Q: The target is a GFA family protein from Alphaproteobacteria: MAEAHEGGCLCGRVRFRVTGPPIRTSVCHCAFCQRRTGSAFAVLPFFKAEAVEMTGAAPATYRHVSDESGRWLEVEFCPRCGANTGLRVERAPQGRVIAGGCFDDPGWFGVDRHIWTRSKLPWVALPADCVLEEKG
The starting antibody Fv, with heavy (HC) and light (LC) chains each numbered sequentially, is: VH: DVQLQESGPSLVKPSQTLSLTCSVTGDTITYQAFSWIRKFPGNRLEYMGYVDALGEAVYNPSLKSRISITRDTSKNQYYLDLNSVTTEDTATYYCANYALSYWGQGTLVTVSA VL: DIVLTQSPATLSVTPGNSVSLSCRASQSVGSELHWYQQKSHESPRLLIKAASTLASGIPSRFSGSGSGTDFTLSINSVETEDFGMYFCQQSYTDIYTFGGGTKLEIK

A: Every structure and binding outcome here comes from computation, and none from measurement.

Q: HC Y31 packs on target D104 and makes a backbone hydrogen bond to target R15. HC Y50 touches target R13 and R80, and HC V58 grazes R80. Does HC Y31W/Y50E/V58Q raise, lower or preserve predicted binding?

A: It lowers it sharply. No reliable pose emerges, so contacts cannot explain the drop.

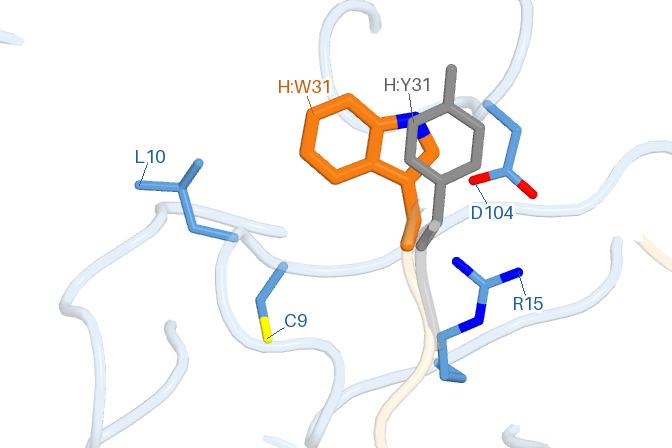
HC Y31W near target C9, L10, R15 and D104, with the old side chain gray, the new one orange and the target blue. The close-ups each come from a single predicted structure, whose polar contacts are dashed; a bond that most other predictions lack is treated as absent in the text.

Q: HC E56 skims target R80, and HC Y98 packs on and hydrogen-bonds to target R13. Would HC Y31D/E56S/Y98F hurt the modelled grip?

A: Yes, it would weaken it. HC F98 packs on target R13 and A57, but HC S56 makes no stable contact and LC K49 loses target E53 and M54. HC D31 puts a negative charge beside target D104, a likely source of repulsion.

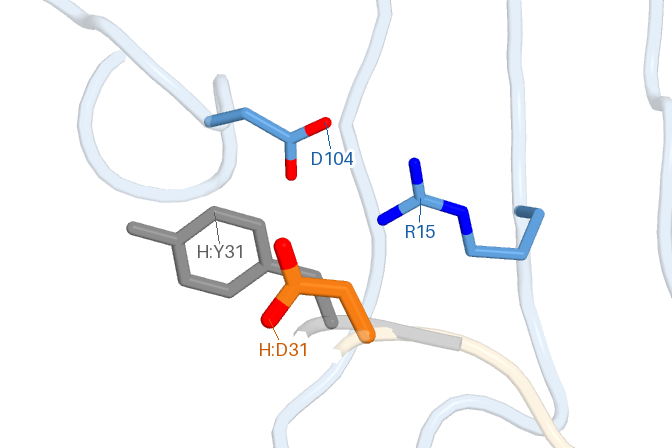
HC Y31D near target R15 and D104.

Q: HC A33 lightly touches target C11 and G12. Is HC Y31F/A33Y/Y98T a predicted improvement?

A: No, a large regression, with no dependable pose. A tyrosine at HC 33 may crowd the target loop, though any of the edits could be responsible.

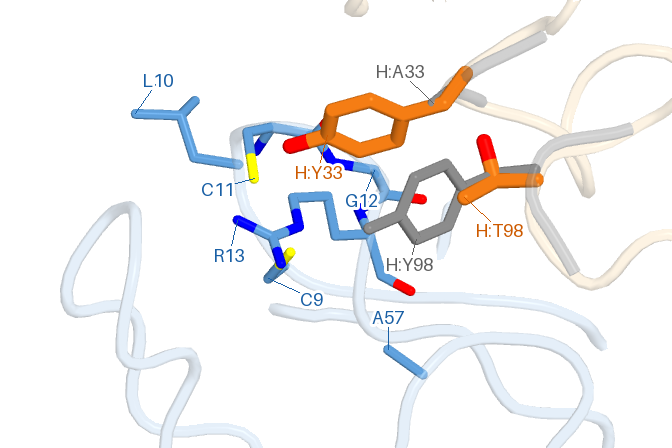
HC A33Y/Y98T laid onto the parent's pose, near target C9 to R13 and A57.

Q: HC Q32 brushes target G12 and R15, while HC Y98 sits against target R13. Would swapping the parent for HC Q32G/Y98F improve our hit?

A: Yes, an improvement is predicted, and this becomes the parent. HC F98 packs on target R13 and A57, HC Y50 hydrogen-bonds to R13, and HC A33 bonds backbone to backbone with target G12. These contacts also appeared in the earlier Y98F design, so dropping the hydroxyl may help the loop settle, without guaranteeing a gain.

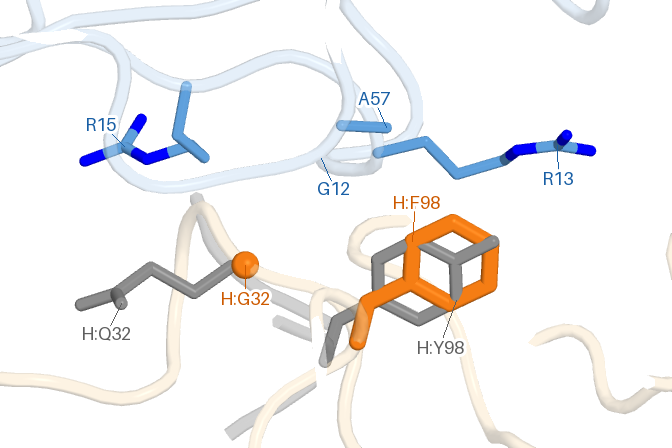
HC Q32G/Y98F near target G12, R13, R15 and A57.

Q: HC A99 rests on target G56, HC S101 grazes target T55, and LC T93 has no stable contact. With HC A99G/S101Y and LC T93E, should we expect improvement?

A: Yes, improvement is expected, and all three carry forward. HC Y101 hydrogen-bonds to target E53 and packs on E53 and T55, plausibly because it reaches where serine cannot. HC G99 only skims the target, and LC E93 makes no stable contact. Elsewhere, HC D27 gains a salt bridge to target R15.

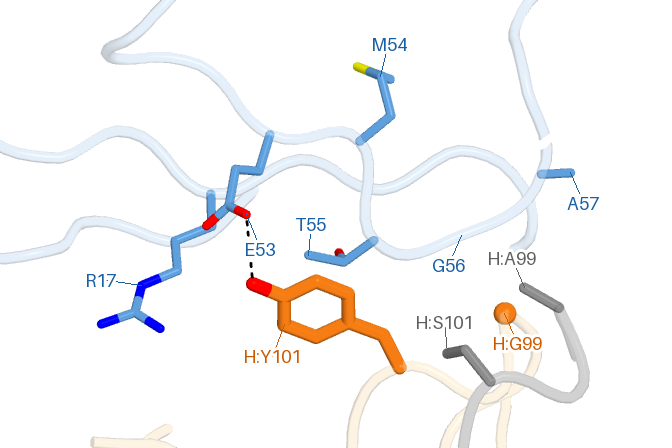
HC A99G/S101Y near target R17 and E53 to A57.

Q: HC T28 skims target D104, HC Y31 touches target R15 and D104, and LC D94 forms a salt bridge with target R13. What do HC T28S/Y31F and LC D94T do to predicted binding?

A: They lower it. HC F31 still packs on D104 but loses the backbone bond to R15, and HC S28 loses contact. Neutral LC T94 cannot keep the salt bridge, and HC Y50's bond to R13 goes too. Poorer anchoring of these arginines probably contributes.

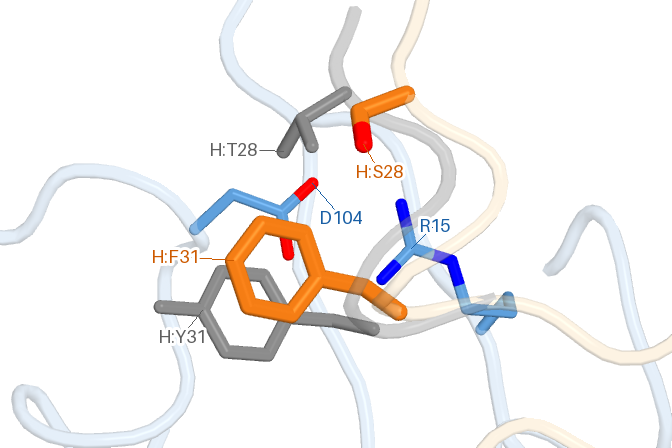
HC T28S/Y31F near target R15 and D104.

Q: HC Y31 lies against target D104, while LC S91 and Y92 make no lasting contact. Would HC Y31H with LC S91L/Y92E hurt the grip?

A: No, the modelled grip improves, making this the parent. HC H31 keeps the backbone bond to target R15, packs on R15 and D104, and hydrogen-bonds to D104. A compact ring that can donate a hydrogen bond seems suited to that acid. Credit may be shared, since LC L91 now brushes target R13 and A57, though LC E92 makes no stable contact.

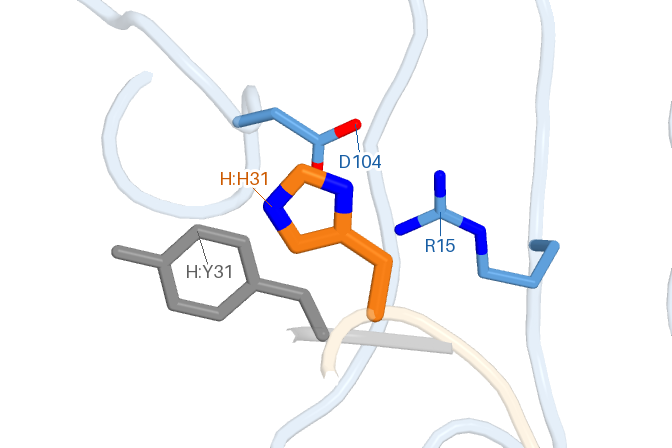
HC Y31H near target R15 and D104.

Q: HC D52 packs on target C11 and forms a salt bridge with target R80, while LC D94 pairs with target R13. Do HC D52I and LC D94F represent an improvement?

A: No, a major predicted regression, without a trustworthy pose. Both acids become hydrophobic, which presumably leaves the two arginines short of charge partners.

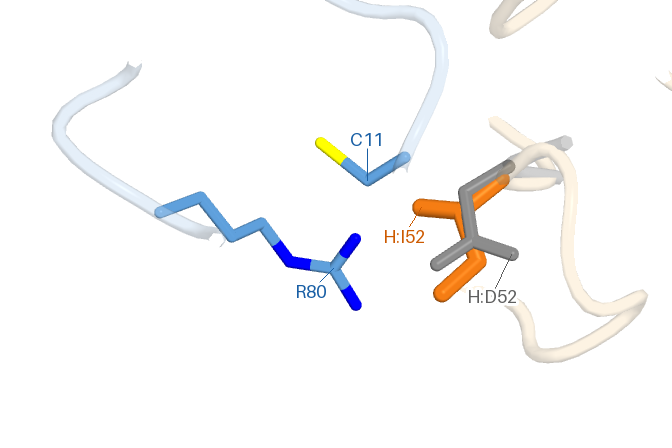
HC D52I laid onto the parent's pose, near target C11 and R80.

Q: HC Y50 hydrogen-bonds to target R13 and R80, HC Y101 holds target E53 and T55, and LC K49 grazes target E53 and M54. Would switching to HC Y50W/Y101R with LC K49V improve our hit?

A: No, a large setback is predicted. HC W50 keeps only packing on R80, and LC V49 loses contact. HC R101 forms a salt bridge with E53 but no longer packs there or on T55. The new charge pair apparently cannot offset what the tyrosines supplied.

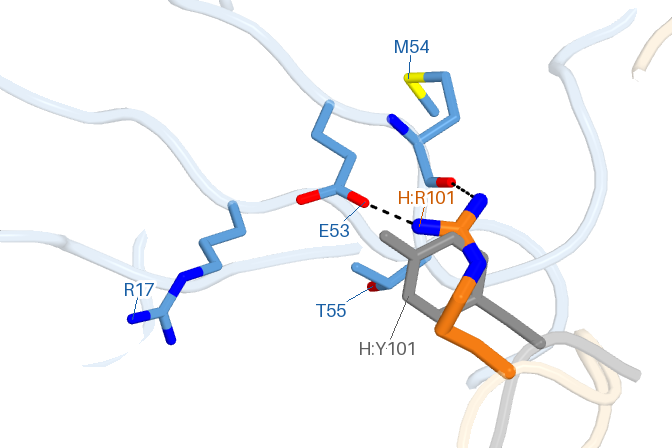
HC Y101R near target R17, E53, M54 and T55.

Q: HC D52 pairs with target R80, and HC G99 skims target T55, G56 and A57. If we introduce HC D52M/G99I, should we expect improvement?

A: No, expect a steep decline. HC M52 packs on target C11 and R80 without the salt bridge, although LC D94 picks one up. HC I99 packs on G56 and A57, while HC D27 loses target R15. The lost charge or added bulk may shift the fit.

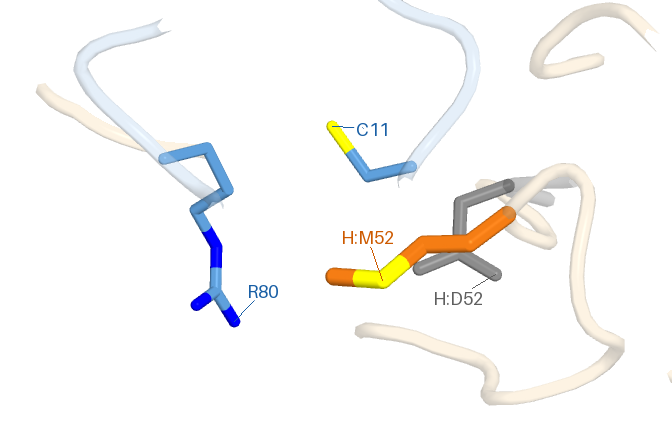
HC D52M near target C11 and R80.

Q: HC A53 packs on target C11 and bonds to it backbone to backbone, and LC Y96 brushes target A57. How do HC A53F and LC Y96L affect predicted binding?

A: They lower it greatly, leaving no reliable pose. A phenyl ring may not fit where the backbones meet, but the LC edit could matter too.

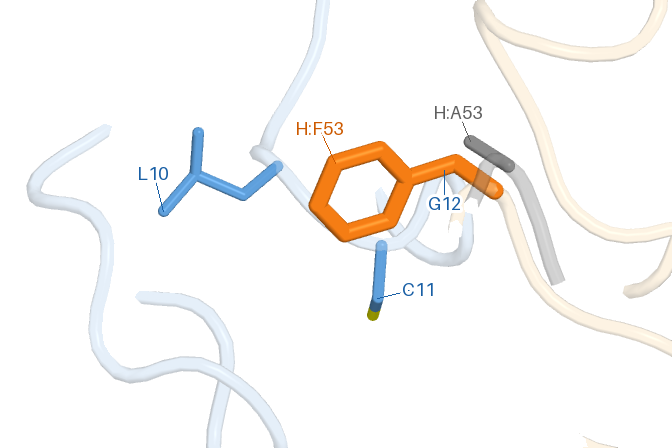
HC A53F laid onto the parent's pose, near target L10, C11 and G12.

Q: HC Y101 hydrogen-bonds to target E53, which LC S56 only grazes. Would HC Y101R with LC S56Y hurt the modelled grip?

A: Yes, severely. HC R101 forms a salt bridge with E53 and packs on target T55, while LC Y56 still only grazes E53. Packing on target R13 and R15 thins. Both R101 designs fare poorly, suggesting that opposite charge is no substitute for tyrosine here.

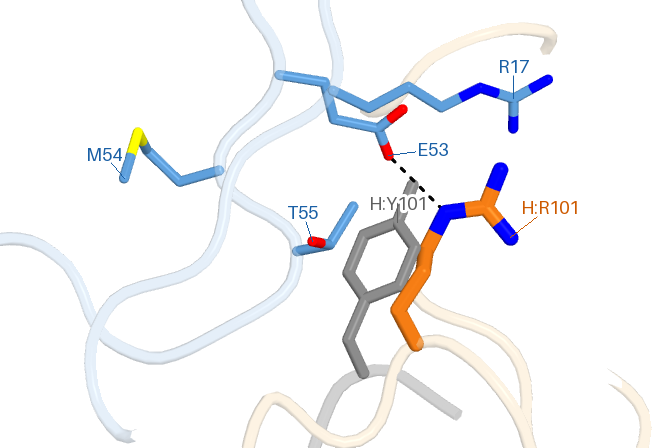
HC Y101R near target R17, E53, M54 and T55.

Q: HC G99 lies close to target T55 through A57, and HC Y102 packs on T55 and hydrogen-bonds to target R17. Is HC G99H/Y102D a predicted improvement?

A: No, a large regression, with no credible pose. As with isoleucine, histidine may be too big for HC 99, though losing the tyrosine could also count.

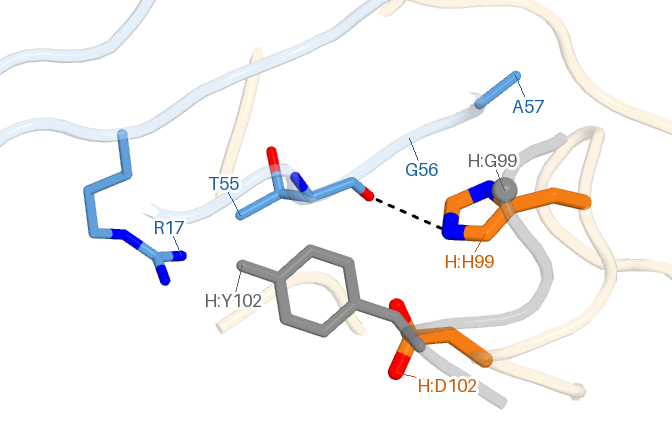
HC G99H/Y102D near target R17, T55, G56 and A57.

Q: HC Y50 holds target R13 and R80, and HC F98 packs on target R13 and A57. Would replacing the parent with HC Y50P/F98W improve our hit?

A: No, the predicted setback is large. HC P50 has no stable contact, and HC W98 packs on R13 and R80 but leaves A57. HC A33's bond to target G12 and HC H31's bond to target D104 disappear, suggesting a disturbed fit.

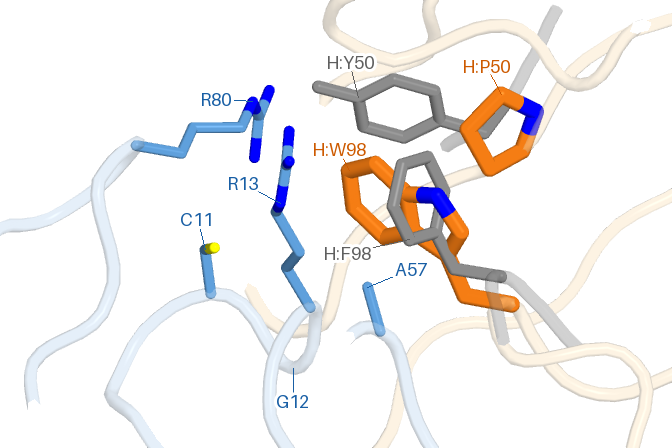
HC Y50P/F98W near target C11, G12, R13, A57 and R80.

Q: HC Y101 covers target E53 and T55, and LC D94 pairs with target R13. Should we expect improvement from HC Y101P with LC D94E?

A: No, expect a sharp decline. HC P101 only grazes T55, and LC E94 pairs with target R80 instead. Proline lacks tyrosine's reach and hydroxyl, and the longer acid may be misplaced for R13.

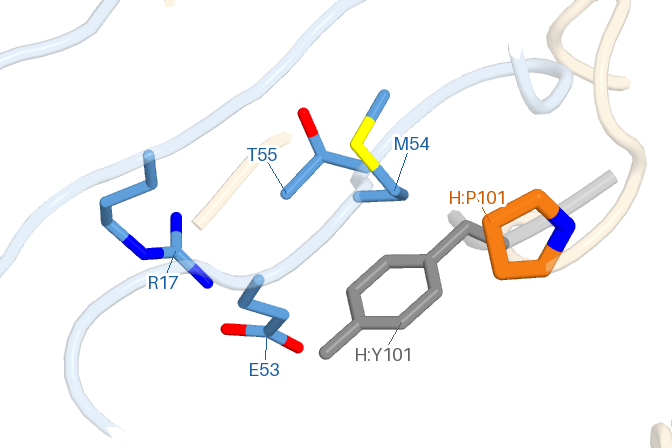
HC Y101P near target R17, E53, M54 and T55.

Q: Which design is best overall?

A: The one carrying HC Y31H/Q32G/Y98F/A99G/S101Y and LC S91L/Y92E/T93E, predicted to bind far better than the start, with a confidently modelled interface: VH: DVQLQESGPSLVKPSQTLSLTCSVTGDTITHGAFSWIRKFPGNRLEYMGYVDALGEAVYNPSLKSRISITRDTSKNQYYLDLNSVTTEDTATYYCANFGLYYWGQGTLVTVSA VL: DIVLTQSPATLSVTPGNSVSLSCRASQSVGSELHWYQQKSHESPRLLIKAASTLASGIPSRFSGSGSGTDFTLSINSVETEDFGMYFCQQLEEDIYTFGGGTKLEIK

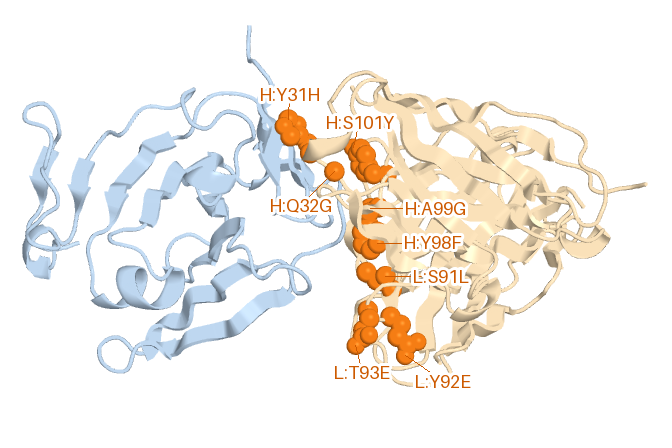
The final complex, with the target pale blue, the binder pale orange and the changed side chains as orange spheres.

Q: What does this target want from a binder?

A: The predictions favor surrounding target R13 and R80 with acids and aromatic rings: aspartate at HC 52 and LC 94, tyrosine at HC 50 and phenylalanine at HC 98. They favor histidine at HC 31 against target R15 and D104, and tyrosines at HC 101 and 102 against target E53, T55 and R17. Small residues appear to suit HC 33 and 53, whose backbones bond to target G12 and C11, and HC 99, beside target G56.

They disfavor bulk at those close approaches, an acid facing target D104, removing the arginines' charge partners, and arginine or proline at HC 101. Every design combines several edits, so each single-position preference remains an inference.